Student: An exposed phenylalanine sits on a strand of our target, large ribosomal subunit protein uL18, in a site crowded with arginines. How does an 88-residue minibinder meet it?

The target: MSITTPEQRRLKRRRRVRAKVRGTAERPRISVFRSNRGIAAQLVDDDAGRTLAAVQWTEPELRELKKAEQSTKAGELLAQRAKAAGIERAVFDRGGYQYHGRVKAFADGVREGGIAV

The starting binder: SEEQVKLQLFTVNYIFEHMKEQKADIEKGIKEGKFTKEDEKELDEFVVKHMEYAKKVYNAKSEEERNYWMKKIRENFRELREELEERQ

Co-folded model of the target and the binder:
């Protein structure tokens, strides 16, 4: 956190709501979660409040992979699920995206799986 | 649908686990002088909101109601991630 006060941060949050990337059924938002244990992600339709596809590192296909390999495979798997649902493109959630090598590997996997990001 | 419910409940749990990890990071940063207890209190507000919304998701009586509270959960988590990103 910077030197801003809690009240200033709350006001800043309110102003930022308008700038947030928004997912739709046709171009869902990719929300990526990275933890010490692995990566998870979802394709989100913000208008409907629905998750259109998801991937979680605990899945049998991913569980035993090394984290970097897991990240790439998770991206490919999410892309497969997106395509099965008729989705051809998505947008990364810039405001909720923490950038590390594993997250980049995930994004590369989504693109390699054929989803325009 | 039943698959949508499973995905939504998974999301609720995964977000909570992430929040616990972030809280541990803040506690470490307080010991290192990088964060204050007021910073921790602010982040705790996101956790409180998450738990309130999670109750609404679990108790929802319709798909529409559940989707509404899921939107609130995602908005709250997104704001938390943005706050954490500003610290880098």
């Amino acid at each position: 956190m910077s030197i801003t006060t809690p009240e200033q941060r709350r006001l800043k949050r309110r102003r930022r709501v308008r700038a947030k990337v928004r997912g739709t059924a046709e171009r869902p938002r990719i929300s990526v979660f990275r933890s010490n244990r692995g990566i998870a992600a979802q394709l989100v339709d913000d208008d409907a409040g629905r998750t259109l596809a998801a991937v979680q590192w605990t899945e049998p296909e991913l569980r035993e992979l090394k984290k970097a390999e897991q990240s790439t495979k998770a991206g490919e798997l999410l892309a497969q699920r997106a395509k099965a649902a008729g989705i051809e493109r998505a947008v990364f959630d810039r405001g909720g995206y923490q950038y590390h090598g594993r997250v980049k590997a995930f994004a590369d996997g989504v693109r390699e799986g054929g989803i325009a990001v | 649908s039943e698959e949508q419910v499973k995905l939504q409940l998974f999301t609720v749990n995964y977000i909570f686990e992430h929040m616990k990890e972030q809280k541990a990071d803040i506690e470490k940063g307080i010991k290192e002088g990088k964060f204050t207890k007021e910073d921790e209190k602010e982040l705790d507000e996101f956790v409180v909101k998450h738990m309130e919304y999670a109750k609404k998701v679990y108790n929802a009586k319709s798909e529409e109601e559940r989707n509404y509270w899921m939107k609130k959960i995602r908005e709250n988590f997104r704001e938390l991630r943005e706050e954490l990103e500003e610290r880098q």

Tutor: That residue is the target's Phe33, met by the binder's Tyr14 and Phe77. Binder helix 1 lies along the target's strands, helix 2 faces an arginine-rich helix, and helix 3 spans both. All structures and binding changes here are computational predictions, not measurements.

Student: What does H18N do in helix 1?

Tutor: It is predicted to be harmless. Histidine and asparagine both only graze the target's Arg34, so there seems little to gain or lose. We keep the starting design.

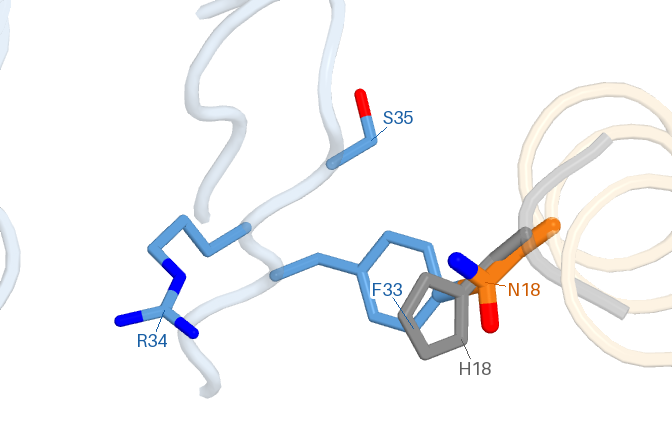
H18N beside target Phe33, Arg34 and Ser35, with the old side chain gray, the new one orange and target residues blue. In every panel, a dashed line is a polar contact in that particular model; the description keeps to bonds found in a majority of the models.

Student: And Q8V/E42H, in helices 1 and 2?

Tutor: Computed binding holds steady. Position 8 gives up a faint touch on target Gly49, and position 42 its salt bridge to target Arg9, while binder Leu7 gains packing against target Ala53. Neither substitution is kept.

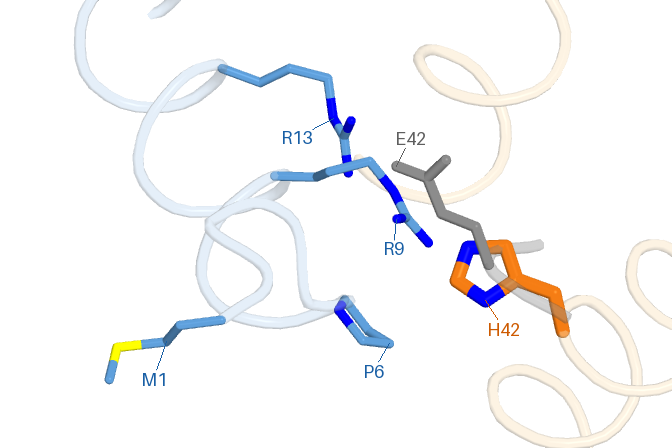
E42H, with target Arg9 and Arg13.

Student: What about E86Y, near the end of helix 3?

Tutor: The mutant ranks about level and is set aside. Glu86 forms salt bridges with target Lys12 and Arg16, whereas tyrosine finds no lasting partner. Those bridges may be worth little here, as is common for exposed ones.

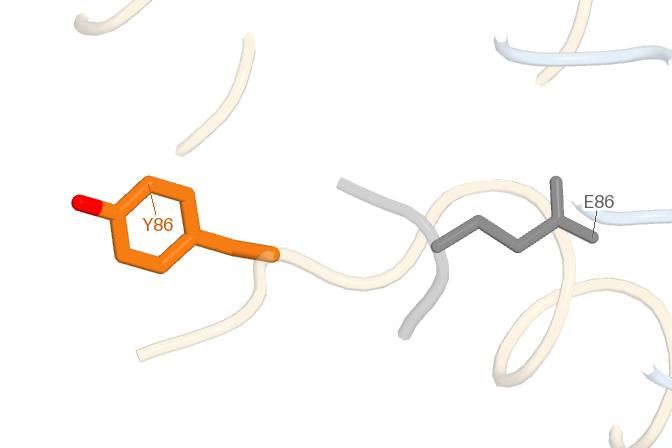
E86Y, with the old binder overlaid on the new pose.

Student: And the more conservative E86Q?

Tutor: Again the ranking hardly moves. Glutamine loses both bridges and just brushes target Arg16, which also suggests this charge is dispensable in the starting design. Glu86 stays.

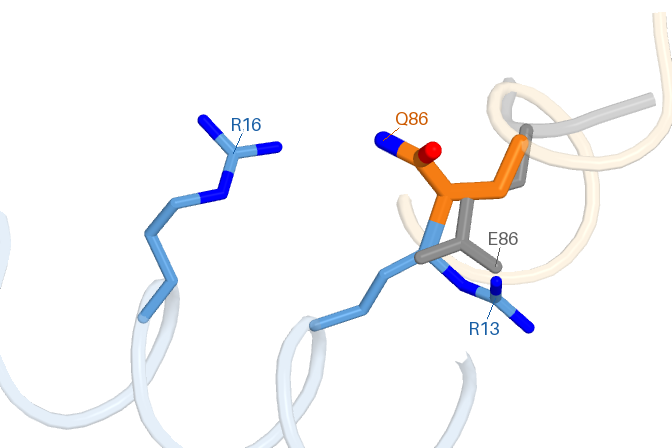
E86Q near target Arg13 and Arg16, with the old binder overlaid on the new pose.

Student: What happens with E83F, a turn earlier?

Tutor: Computed binding goes up sharply, making this the best design so far. Glu83 rests against target Arg9 and pairs with Arg13 and Arg16. Phe83 gives that up to lie against Arg13, and an aromatic ring can suit arginine's flat, charged end and long stem. Binder Arg78 and Glu79 also gain packing on target Val17 and Arg14, respectively, so a better-seated helix 3 may contribute.

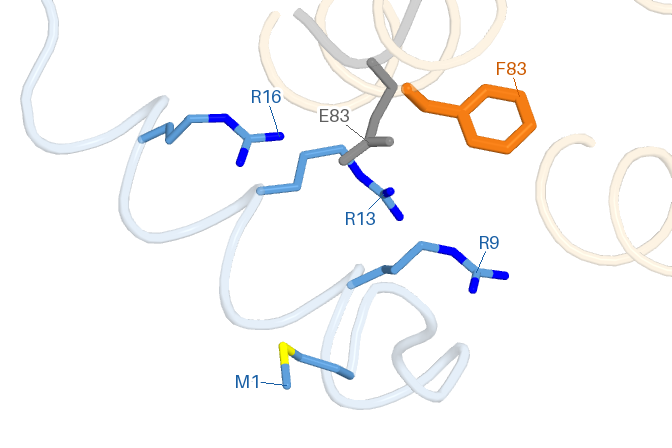
E83F among target Arg9, Arg13 and Arg16.

Student: With Phe83 in place, how does Q4T/H18I fare?

Tutor: It ranks lower and is dropped. Binder Gln4 lies against target Arg50 and Thr51 and hydrogen-bonds to the Thr51 backbone, while the shorter threonine scarcely reaches Arg50. Ile18 fits more closely against target Phe33 than histidine does. The lost anchor may outweigh that packing, but the two effects aren't separated.

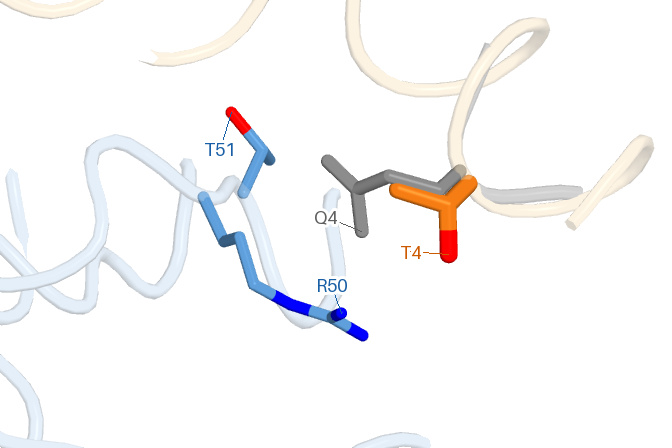
Q4T beside target Arg50 and Thr51.

Student: And H18M/E42Q?

Tutor: That pair is expected to reduce affinity greatly, so we leave it. Met18 settles against target Phe33, but Gln42 loses the salt bridge Glu42 now makes with target Arg13. The binder shifts, and its Glu45 parts from target Arg10. Both positions tolerate other substitutions in the starting design, so blame is hard to assign.

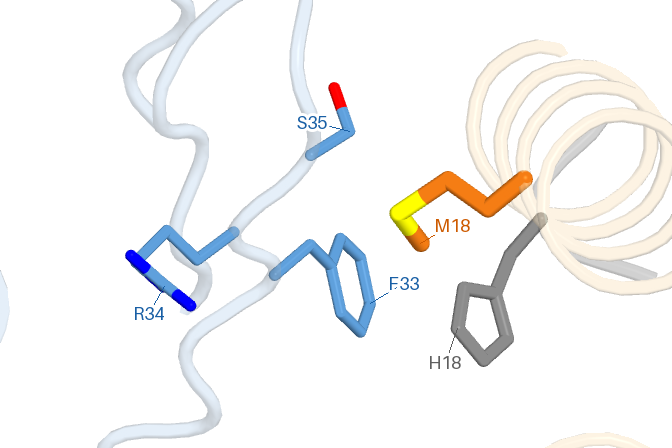
H18M, with target Phe33, Arg34 and Ser35.

Student: What does R74F do in helix 3?

Tutor: It is predicted to be helpful, and joins Phe83 in the best design so far. Arg74 touches target Val44 and hydrogen-bonds to Thr51, but sits near the target's positive Arg29. Phenylalanine keeps the Val44 contact and adds target Gly49 and Arg50. Less repulsion and broader packing probably repay the lost hydrogen bond.

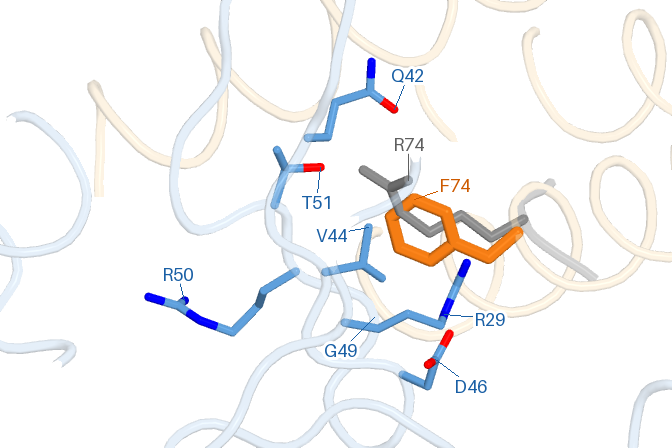
R74F, with target Arg29, Val44, Gly49, Arg50 and Thr51.

Student: How about L7F/E86Q?

Tutor: Computed binding goes down steeply, and neither is kept. Binder Leu7 nestles against target Thr51, Leu52 and Ala53, whereas the bulkier ring meets Thr51 and Ala54. Gln86 loses salt bridges to target Arg13 and Arg16. The earlier neutral result for E86Q points to a poor fit at position 7, though Glu86 now has partly different partners and could matter more.

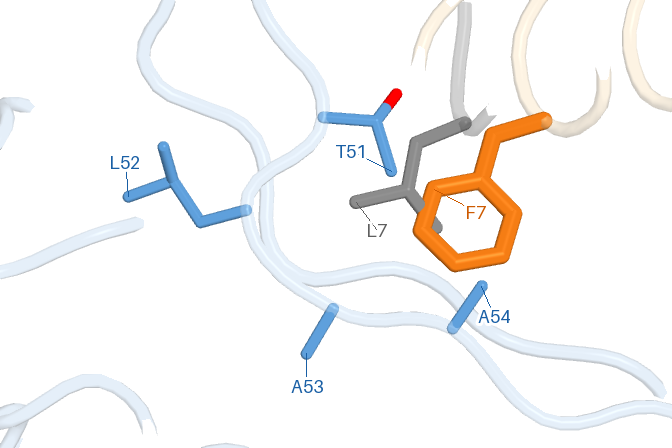
L7F along target Thr51, Leu52, Ala53 and Ala54.

Student: And E63Q, early in helix 3?

Tutor: It is about equal by the score. The salt bridge to target Arg50 disappears with no steady contact in its place, so that pairing appears optional. We retain Glu63.

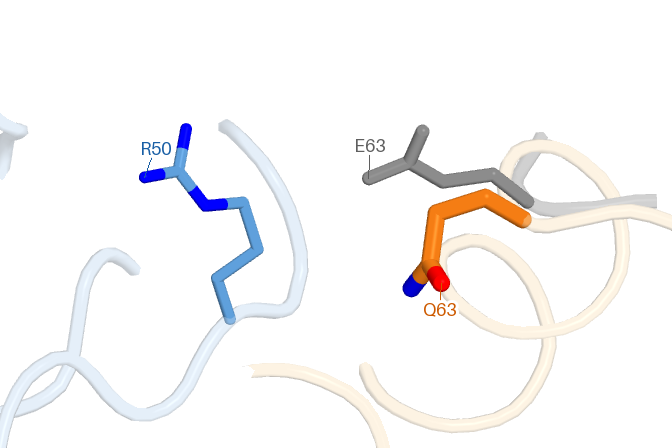
E63Q beside target Arg50.

Student: What comes of M70R/E79D, in the same helix?

Tutor: It is predicted to be very harmful and is discarded. Met70 rests on target Gly49; arginine hydrogen-bonds to that backbone but brings positive charge near target Arg50. Glu79 lies against target Arg14 and Val17, forming a salt bridge with the former, while the shorter aspartate hardly reaches either. Binder Gln4 and Gln8 lose their hydrogen bonds too. Repulsion, lost reach or both could be responsible.

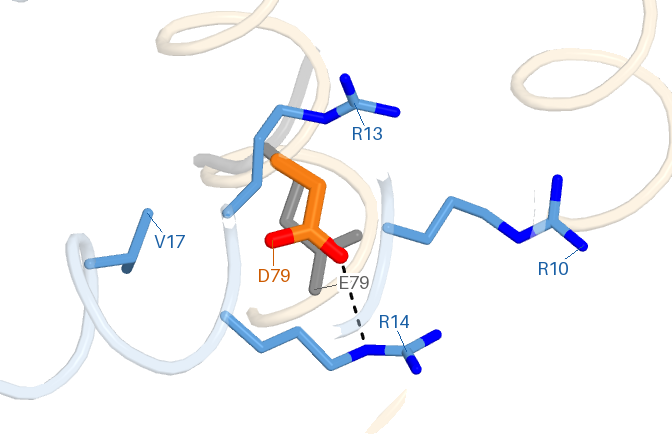
E79D, with target Arg13, Arg14 and Val17.

Student: Back in helix 1, what about F10E/Y14M?

Tutor: This mutant ranks higher and becomes the best design so far. Phe10 contacts target Ala54 and Gln56, while Glu10 has no regular partner. Position 14 moves from target Phe33 and Ala40 to Gln42 and Gln56, and binder Glu21 gains a hydrogen bond to target Ser35. Flexible methionine may fit the strands better, and added negative charge may suit this basic target, but neither substitution can be credited alone.

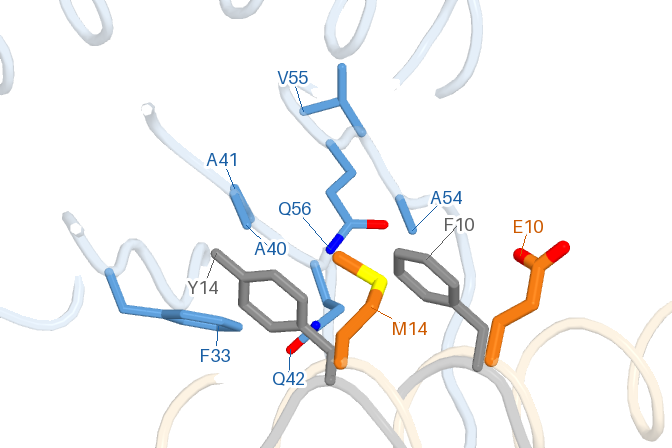
F10E/Y14M, with target Phe33, Ala40, Gln42, Ala54 and Gln56.

Student: What does K71N do in helix 3?

Tutor: It is far inferior by the score, so Lys71 stays. Lysine stretches along the target's Ala48 and Gly49 and hydrogen-bonds to the Asp47 backbone. Asparagine only skims target Arg29, Val44 and Asp46. The binder changes position, its Leu7 leaving target Thr51 and Leu52 for Glu59, which suggests that lysine's hold on the loop helps align the whole interface.

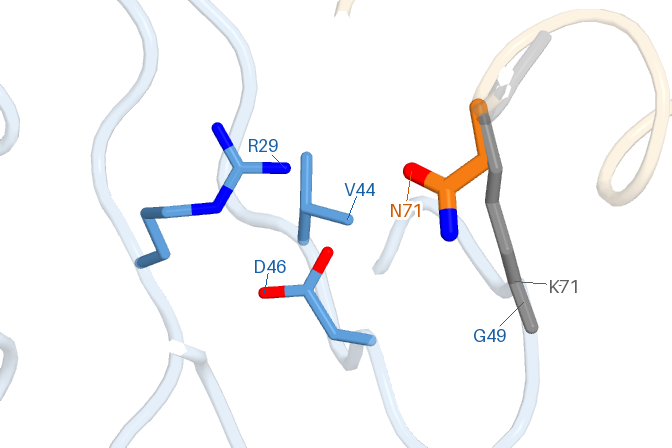
K71N near target Arg29, Val44, Asp46 and Gly49, with the old binder overlaid on the new pose.

Student: And M14P?

Tutor: Computed binding is essentially unchanged. Proline keeps the contact with target Gln56 and trades Gln42 for Phe33, which binder Ile15 now also meets. Proline usually strains a helix, and the new contacts may offset that. Met14 is carried forward.

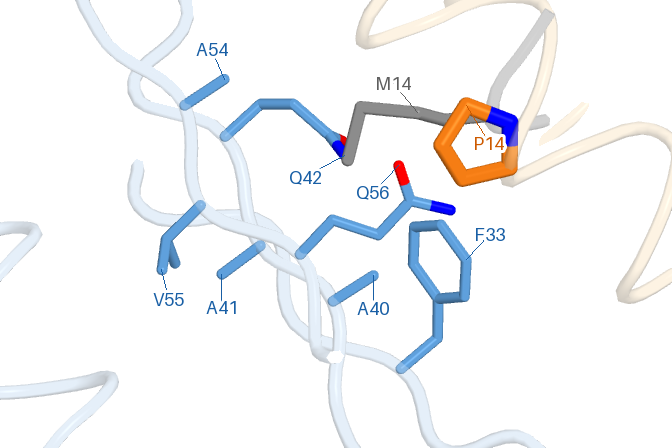
M14P, with target Phe33, Gln42 and Gln56.

Student: How does L7N/E75S come out?

Tutor: It ranks far lower and is rejected. Polar Asn7 touches target Ala54 in place of leucine's stretch from Thr51 to Ala53. In helix 3, Ser75 loses glutamate's salt bridge to target Arg18. Either loss could matter.

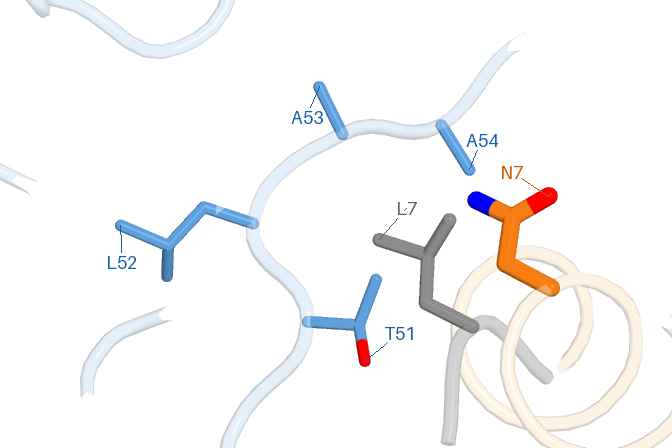
L7N along target Thr51, Leu52, Ala53 and Ala54.

Student: What about E75D/E85H, both in helix 3?

Tutor: The pair is predicted to be harmless, though it isn't adopted. Asp75 also loses the bridge to target Arg18, while His85 turns a glancing contact with target Gly96 into packing and a backbone hydrogen bond. Unless histidine is compensating, the bridge matters little, which would implicate position 7 in the previous mutant.

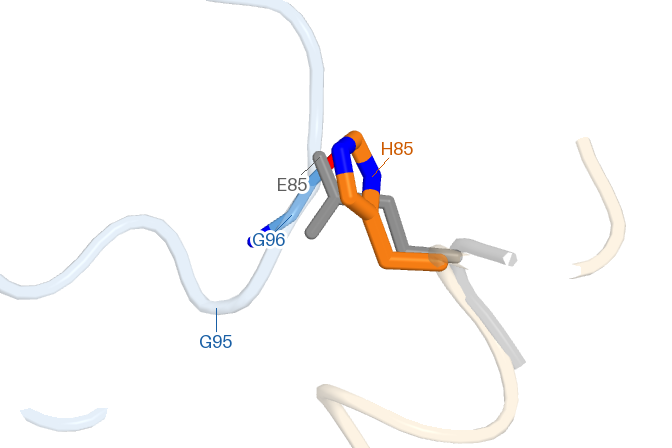
E85H beside target Gly95 and Gly96.

Student: And E85S alone?

Tutor: No real change in affinity is expected. Serine sits more snugly against target Gly96 than glutamate does, apparently without benefit, so Glu85 remains.

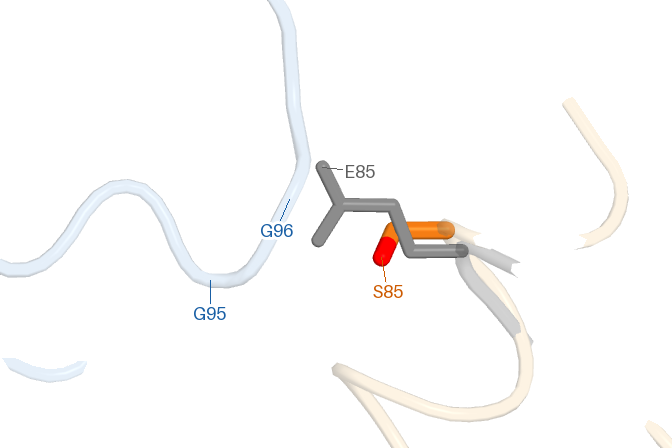
E85S beside target Gly95 and Gly96.

Student: Which design is best overall?

Tutor: The one carrying F10E/Y14M/R74F/E83F. It ranks far above the start, and its interface is predicted with confidence.

Its sequence: SEEQVKLQLETVNMIFEHMKEQKADIEKGIKEGKFTKEDEKELDEFVVKHMEYAKKVYNAKSEEERNYWMKKIFENFRELREFLEERQ

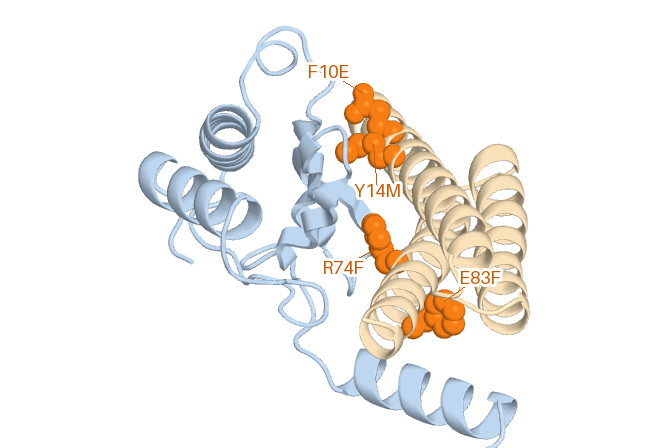
The whole final complex, with the target pale blue, the binder pale orange and side chains that differ from the start as orange spheres.

Student: So what does this target want from a binder?

Tutor: The predictions favor phenylalanine at two places in helix 3: position 83 against target Arg13, and position 74 over target Val44, Gly49 and Arg50. They also favor the long Lys71 reaching the target's Asp47 loop. Single substitutions support all three.

Paired substitutions give less certain support to the binder's Gln4 for a hydrogen bond to the target backbone, Leu7 and Met70 for nonpolar packing, Glu79 for reaching target Arg14, and Glu10 with Met14 in place of two aromatics.

The predictions argue against shortening Lys71 or combining Met18 with Gln42. More tentatively, they disfavor aromatic or polar residues at binder position 7 and positive charge at 70 or 74, close to target arginines. Several salt bridges can go at little predicted cost, so even on this very basic surface, close packing and sufficient reach appear to matter more than pairing every charge.